Engineer: The target is the ABC transporter ATP-binding protein from Shouchella, possibly a single domain of it: MKAIETVDLTKHYSTHIAVNQLNLSIKEGELFALLGLNGAGKTTVINMLTTVLSPTSGEATIHHVSIQTNPQQIKPLIGVSPQESAVAPNLTVKENILLLATIYGASNKEATKQCNQILLQLDLQKERTKKAKHLSGGMMRRLSMGMALVTKPNVLFLDEPTAGVDVIARRELWNVINELKGSMTIVLTTHHMEEADALADRVGIMANGQLIKTGTPAELKKQKHTHSLEDAFVSFVQLEEGYE

The starting minibinder is: MTEEEREELERREDKAEKAYRIFKVYGHYFTPEHKKRLLDLVEDFKGSSDPRLKRRYREIKEIIEE

Predicted complex (target, then binder):
Amino acid sequence: MKAIETVDLTKHYSTHIAVNQLNLSIKEGELFALLGLNGAGKTTVINMLTTVLSPTSGEATIHHVSIQTNPQQIKPLIGVSPQESAVAPNLTVKENILLLATIYGASNKEATKQCNQILLQLDLQKERTKKAKHLSGGMMRRLSMGMALVTKPNVLFLDEPTAGVDVIARRELWNVINELKGSMTIVLTTHHMEEADALADRVGIMANGQLIKTGTPAELKKQKHTHSLEDAFVSFVQLEEGYE
Amino acid sequence: MTEEEREELERREDKAEKAYRIFKVYGHYFTPEHKKRLLDLVEDFKGSSDPRLKRRYREIKEIIEE
């Protein structure tokens, strides 16, 4: 079953095309990584799929619900951890989760139970009374992911989830992401080739607003006869630019 | 106003301020029903003596009524 499907999904502004006729299919339970350099169109794709940004043309569905005709029906299906952490910095870790759960309709008992489960999942129980602004960057990223889980989403969107964190914090985030794999569909953006290689079931290489190639990390490396996904990525992107 | 009543008002205003901070960060992802629950949580801003809180209530109410 397909969790996400796009048909010629396009976004352009008056002077340039940010995403050009993107055709993408993502299976239920799959972790799919959009891999590209900054400016490739990754965040624009996430923003269209999460209904933050309307497409210029084309179509996309999440669990057979159109982002254009039924955007309010998309919102309960998804969780979003955007590129800038989506947490309230002057609230405690616990307060961020509890208040959002209450807004989503949980009773006091349900919200408390859900909060405890999320804090355990994120290894943030010891920080529960700490204000979010005092968290390390890695802990703040984990809290942002926890906020995205409050909807109990079918599809989790992670926009550059480990950007700006140290290597230890990144590995802790990878462990959390790996524990979520299989229980939901995950769409992850990254410009870190090692991250895509380590986490993704399938990778989509993006450049200049276009989806250049999709495949498993192993398939992409094999097609370009490389030992690393980084070398494969460079080969796919340089070939495209060279044939103007 | 008794001390107990003043303390309760302060707790309600603090909760309302905290709920508004969640809205500022997460509100784009809210359905109309989530927005209605948020308005219930920030209702205490409506009676606040703080003009910043009254403005925040009006701002949220406008968004919800769209």
């Amino acid at each position: 079953m397909k969790a996400i499907e796009t048909v010629d999904l396009t976004k352009h502004y008056s002077t340039h095309i940010a995403v050009n006729q993107l055709n993408l299919s993502i299976k239920e339970g799959e972790l799919f990584a959009l891999l590209g350099l900054n400016g490739a169109g990754k965040t624009t794709v996430i923003n269209m799929l999460t209904t933050v940004l309307s497409p210029t043309s084309g179509e996309a569905t999440i669990h057979h619900v159109s982002i254009q005709t039924n955007p309010q029906q998309i919102k309960p299906l998804i969780g979003v951890s955007p590129q800038e952490s989506a947490v309230a910095p002057n609230l405690t870790v616990k307060e961020n989760i509890l208040l959002l759960a209450t807004i989503y309709g949980a009773s006091n008992k349900e919200a408390t139970k859900q909060c405890n489960q999320i804090l355990l999942q994120l290894d943030l129980q010891k920080e529960r009374t700490k204000k979010a602004k005092h968290l390390s960057g890695g802990m703040m990223r984990r809290l942002s992911m926890g906020m995205a889980l409050v909807t109990k989403p079918n599809v989790l969107f992670l926009d550059e989830p480990t950007a700006g964190v140290d290597v230890i914090a990144r590995r802790e985030l990878w462990n959390v992401i790996n524990e979520l794999k299989g229980s939901m569909t995950i769409v992850l953006t990254t410009h870190h080739m090692e991250e895509a290689d380590a986490l993704a079931d399938r990778v989509g290489i993006m450049a200049n607003g276009q989806l250049i190639k999709t495949g498993t990390p192993a398939e992409l490396k094999k097609q370009k006869h490389t030992h690393s996904l980084e070398d494969a990525f460079v080969s796919f992107v340089q070939l495209e630019e060279g044939y103007e | 106003m008794t001390e107990e009543e003043r303390e309760e008002l302060e707790r309600r205003e603090d909760k309302a301020e905290k709920a508004y901070r969640i809205f500022k960060v997460y509100g784009h992802y809210f359905t109309p029903e989530h927005k209605k629950r948020l308005l219930d949580l920030v209702e205490d801003f409506k009676g606040s003596s703080d003009p910043r809180l009254k403005r925040r209530y009006r701002e949220i109410k406008e968004i919800i009524e769209e």

All structures and binding outcomes here are computed predictions, with no measurements behind them.

What happens when the binder takes K18Y, A19M and F30K together?

Analyst: That variant is predicted to impair binding severely. Binder F30 lies against target L100, I103 and Y104 and hydrogen-bonds through its backbone to K75, whereas lysine there finds no stable partner. Binder Y18 gives up the salt bridge to target E95 and, in a shifted pose, sits among residues including A86, L100 and M147. M19 only grazes target I103. Removing an aromatic ring from a hydrophobic patch is a likely cost, though the mutations aren't separated.

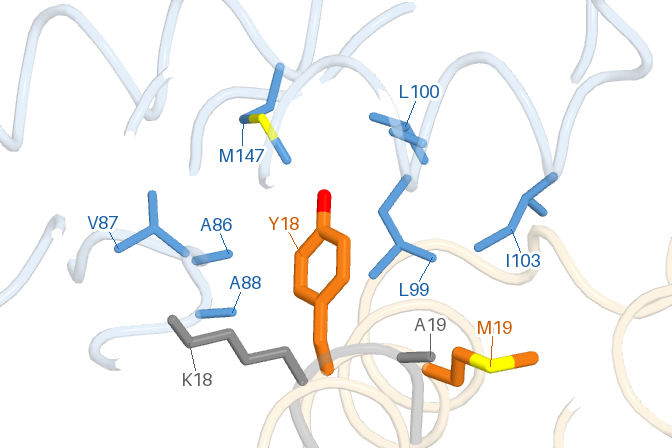
K18Y and A19M near target A86, L100, I103 and M147, with the old binder laid onto the new pose, old side chains gray, new ones orange and target residues blue. In every panel, a dashed line is a polar contact in that particular model; the discussion ignores those that don't recur across predictions.

Engineer: Back on the starting design, what about I22A and V25L in the first helix?

Analyst: This is a much poorer predicted binder. Binder I22 reaches target L91, N96 and I103, while alanine just brushes L99 and I103. L25 meets target A86 and V87 as valine does, so the lost hydrophobic bulk at 22 seems the likelier cause.

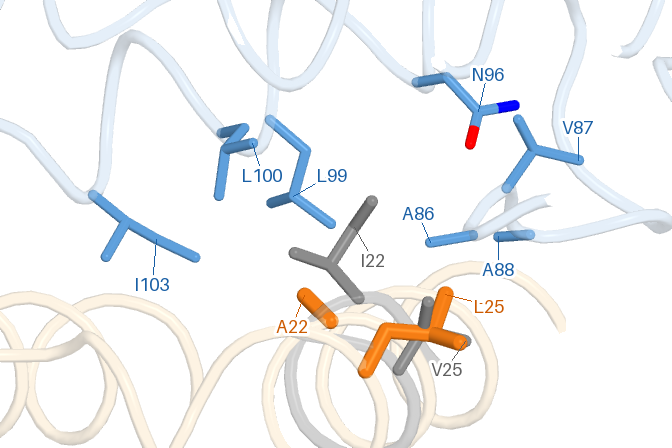
I22A and V25L beside target A86, V87, N96, L99 and I103.

Engineer: How do Y29W and H34I fare?

Analyst: They are predicted to diminish binding. Binder W29 retains target V52 and V80 and adds a hydrogen bond to the T50 backbone, and I34 still rests on target I103 and Y104. However, binder F30 loses its backbone bond to target K75, and R37 comes off target I103. Those indirect losses may outweigh the new bond.

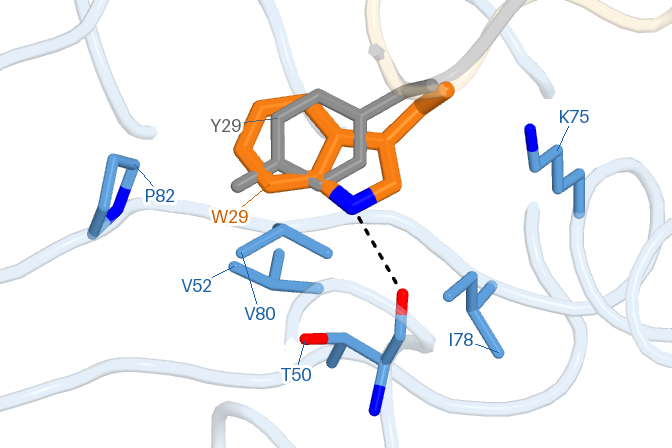
Y29W among target T50, V52, K75 and V80.

Engineer: And K24R by itself?

Analyst: It makes a poorer predicted binder. Neither lysine nor arginine at this first-helix position holds a steady contact with the target here, and binder I22 gains target L99. The contacts don't explain the decline.

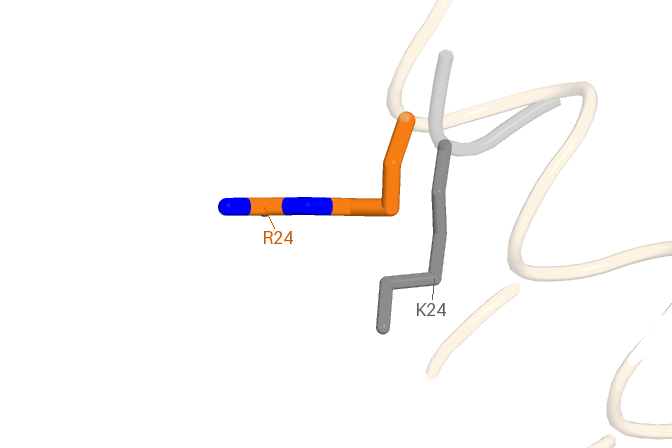
K24R on the binder, with no target residue close enough to draw.

Engineer: What does L41S do in the second helix?

Analyst: It is predicted to diminish binding sharply. Binder L41 leans on T102 and I103 in a target helix, and serine keeps neither. Binder I22 picks up target L99, but that evidently doesn't compensate. A small polar side chain probably leaves this stretch of the target poorly covered.

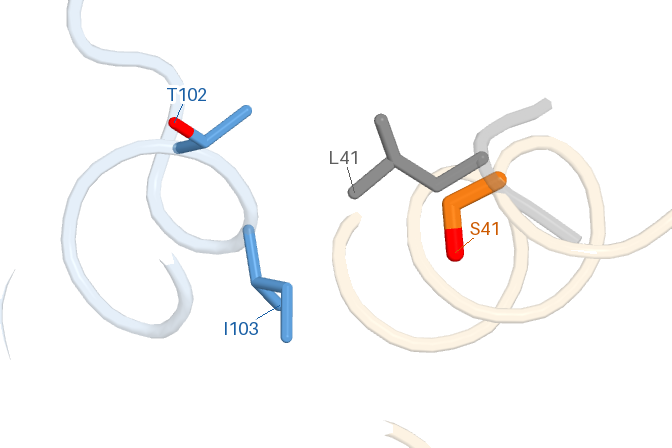
L41S opposite target T102 and I103.

Engineer: What about K18A in the first helix?

Analyst: That mutation is predicted to improve binding, and the variant becomes the baseline. Alanine keeps the contact with target L91 and forfeits the salt bridge to E95. Meanwhile binder I22 gains target L99 and M147, and V25 gains target E84. My inference is that the short side chain lets the helix settle more snugly, which is worth more than the charge pair.

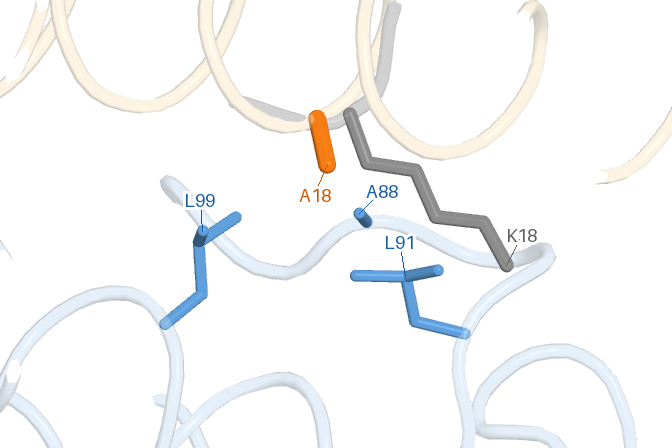
K18A near target A88, L91 and L99, with the old binder laid onto the new pose.

Engineer: With K18A in place, what comes of A19L and R37K?

Analyst: Predicted binding is about the same, so neither is kept. Binder L19 makes fuller contact with target L99 than alanine does. K37 touches target T102 and I103 but lacks arginine's hydrogen bond to the I103 backbone. Elsewhere binder H28 gains hydrogen bonds to target T51, while I22 loses target M147. The gains and losses may simply cancel.

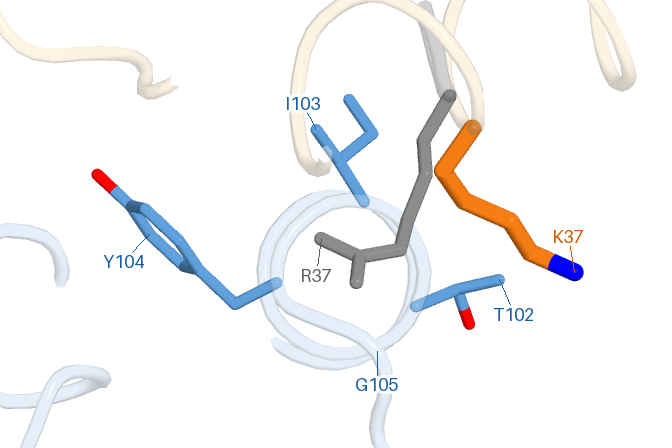
R37K beside target T102, I103, Y104 and G105.

Engineer: And D44E in the second helix?

Analyst: It leaves predicted binding essentially unchanged. The side chain grows longer and keeps its charge, but neither version engages the target steadily. The baseline keeps D44.

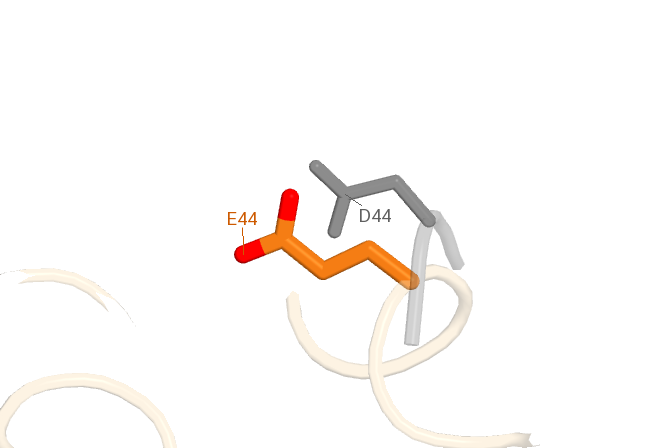
D44E on the binder, with no target residue near enough to show.

Engineer: How about R37H with L41Y?

Analyst: The pair is neither a better nor a poorer predicted binder, and is set aside. Binder H37 preserves the hydrogen bond to the target I103 backbone, and Y41 moves from target T102 and I103 to L99. New polar contacts appear, including a salt bridge from binder K24 to target E84, but Y29 loses target V52 and F30 loses its bond to target K75. It looks like an even trade.

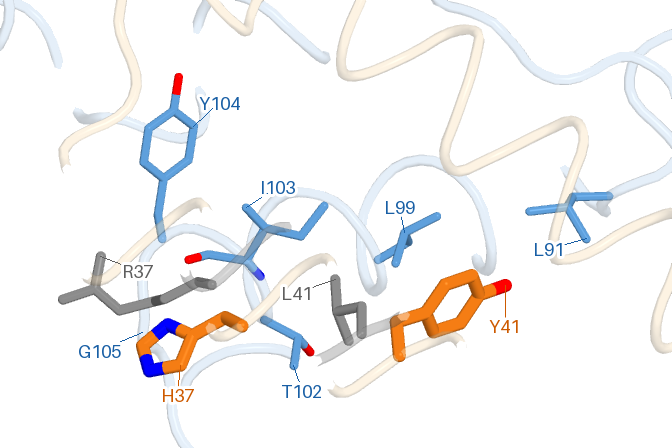
R37H and L41Y along target L99, T102, I103 and G105.

Engineer: What follows from R11Y, R37V and L38E?

Analyst: There is little change in predicted binding, and the baseline stands. Binder Y11 settles on target L91, where arginine only skims E95. V37 still touches target I103 but has no side-chain donor for the hydrogen bond, and the charged E38 largely withdraws from that isoleucine. Binder F30 also loses target K75 and L100. The new tyrosine contact and bonds from binder H28 to target T51 may offset these losses.

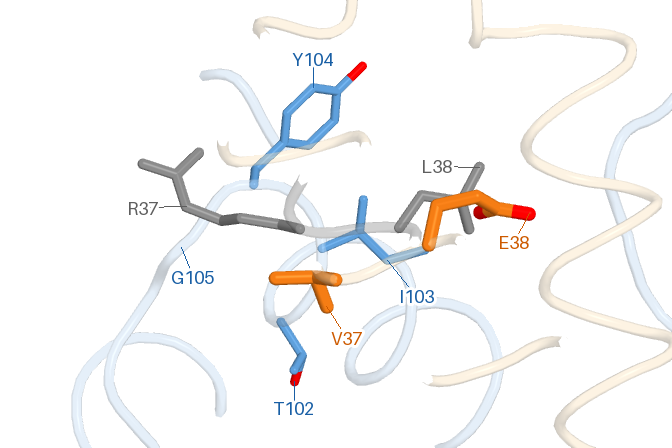
R37V and L38E near target T102, I103, Y104 and G105.

Engineer: What about K15L together with K24R?

Analyst: This variant is predicted to boost binding, and both mutations join K18A in the baseline. Neither lysine has a lasting target contact. Now binder L15 lies on target L99, a natural hydrophobic match, and R24 forms a salt bridge with target E84, although T31 slips off target K75. K24R alone impairs predicted binding in the starting design, where that bridge is absent. Its value may depend on its surroundings, or the leucine may supply the gain.

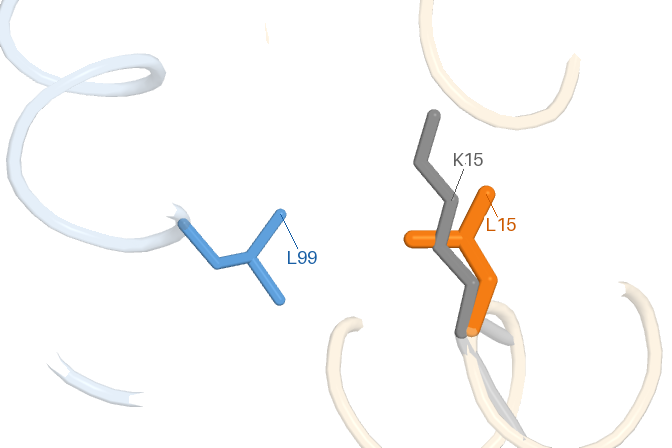
K15L next to target L99.

Engineer: From that baseline, how do A18S, H34Q and L38V do?

Analyst: They give a far poorer predicted binder. Each position keeps its target partners: L91 for binder S18, I103 and Y104 for Q34, and I103 for V38. The losses lie elsewhere, as binder I22 leaves target L100 and I103, and R21 leaves target A88. A hydroxyl beside a leucine, or altered shapes around target I103, could unseat the first helix, but no single mutation can be blamed.

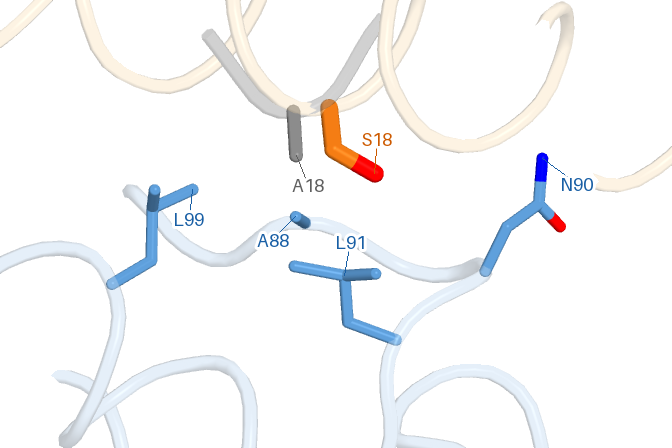
A18S among target A88, N90, L91 and L99.

Engineer: And two phenylalanines, R37F and L41F?

Analyst: Together they are predicted to impair binding. Binder F37 covers target I103 and G105 but cannot donate arginine's hydrogen bond. F41 holds target L99 and lets go of I103, both of which leucine touches in this baseline. Binder L15 also moves from target L99 to L91. Two rigid rings may fit this edge less well than the residues they replace.

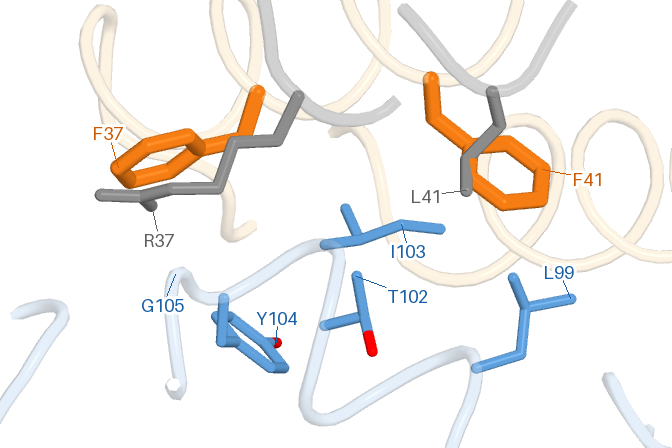
R37F and L41F beside target L99, T102, I103 and G105.

Engineer: What do R21T and I22V do?

Analyst: Predicted binding stays roughly level, so they aren't carried forward. Binder T21 touches target A86 in place of arginine's A88 and P89. The shorter V22 only grazes target L99, L100 and I103, which isoleucine contacts firmly. Valine may retain enough branched hydrophobic bulk to get by, perhaps helped by new contacts from binder V25 to target S85 and from T31 to target K75.

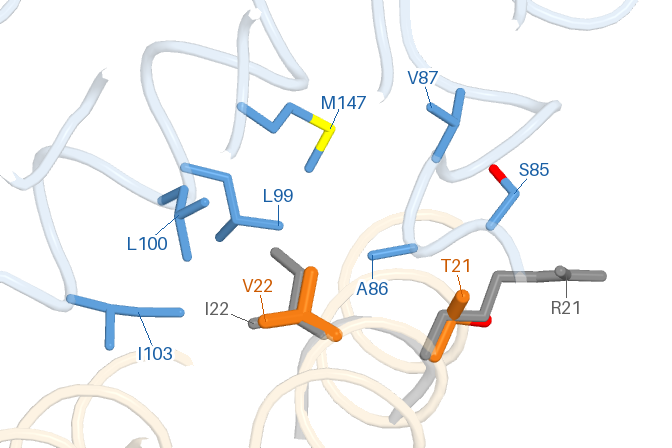
I22V and R21T near target A86, L99, L100, I103 and M147.

Engineer: How does the combination of R24A, H28Y and L41Q compare?

Analyst: It is a comparable predicted binder, and the baseline stays. Binder A24 gives up the salt bridge to target E84, and Q41 keeps target L99 but not I103. Y28 reproduces histidine's contacts with target T51, V52 and K75 and adds packing against K75, which may compensate. Since glutamine is tolerated here, serine's problem at 41 may be its short reach more than its polarity.

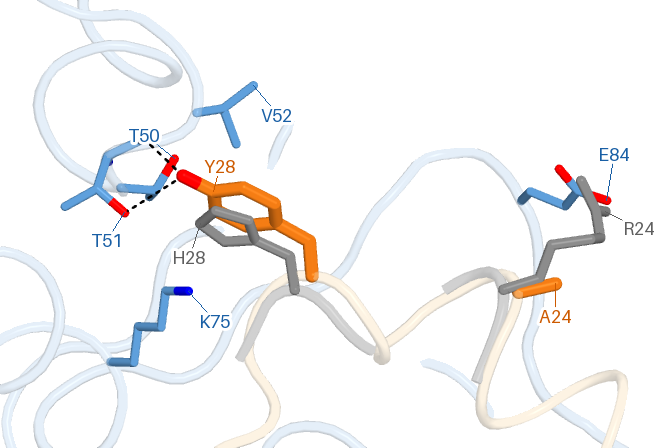
H28Y and R24A with target T51, V52, K75 and E84.

Engineer: What about E13L, Y26L and L38I?

Analyst: That is a better predicted binder, and all three enter the baseline. Binder L26 loses tyrosine's hydrogen bond to the target V80 backbone, keeps A86 and L100, and adds P82, a nonpolar setting that plausibly suits leucine. I38 stays on target I103, and position 13 has no settled target contact either way. The first helix also adjusts: binder E17 gains a hydrogen bond to target N90, R21 trades target A88 for A86, V25 trades target P82 for S85, and I22 loses target L100. The credit belongs to the set.

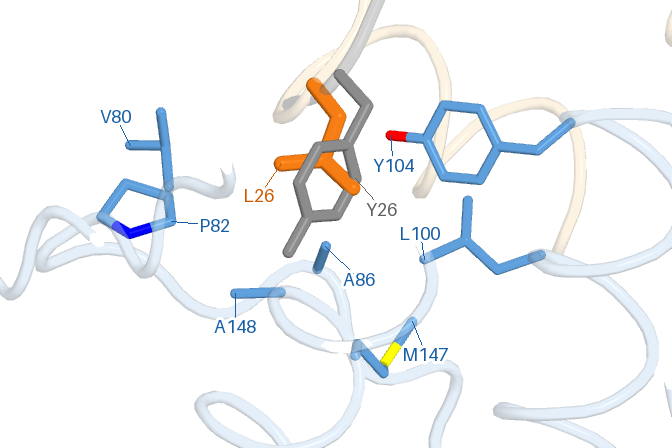
Y26L among target V80, P82, A86, L100 and M147.

Engineer: And H28K, at the end of the first helix?

Analyst: It makes no appreciable difference to predicted binding, so histidine stays. Lysine still rests against target V52, while the backbone hydrogen bond to target K75 disappears. That bond from position 28 appears dispensable in this setting.

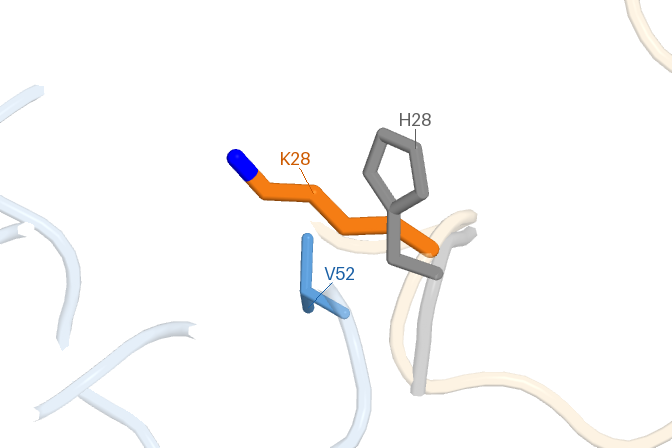
H28K beside target V52.

Engineer: Which design comes out best overall?

Analyst: The one carrying E13L, K15L, K18A, K24R, Y26L and L38I. It is a far better predicted binder than the start, and its interface is modelled with confidence. Its sequence is: MTEEEREELERRLDLAEAAYRIFRVLGHYFTPEHKKRILDLVEDFKGSSDPRLKRRYREIKEIIEE

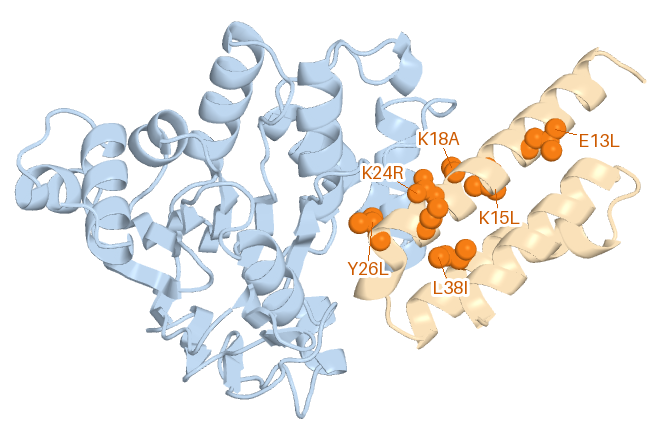
The whole final complex, with the target pale blue, the binder pale orange and the side chains that differ from the start as orange spheres.

Engineer: So what does this target want from a binder?

Analyst: The predictions favor hydrophobic coverage of target L91, L99, L100, I103 and Y104. On the binder's first helix, that means a small alanine at 18, the one gain traced to a single mutation, and a branched hydrophobic residue at 22. Leucines at 15 and 26 belong to favorable combinations. Binder V25 covers the target loop around A86, Y29 lies on target V52 and V80, and the aromatic F30 joins H34 and I38 around target I103.

Around that core, the favored design pairs binder E17 with target N90, R24 with target E84, and R37 with the target I103 backbone. Such polar contacts seem negotiable, since positions 24, 28 and 37 all change in variants with similar predicted binding.

The predictions argue against serine at 41, and against the combinations that put lysine at 30, alanine at 22, or phenylalanine at both 37 and 41. Both variants that replace H34 also fare worse, though never with that change alone. Overall, they favor preserving the close nonpolar fit, even at the price of a salt bridge or hydrogen bond.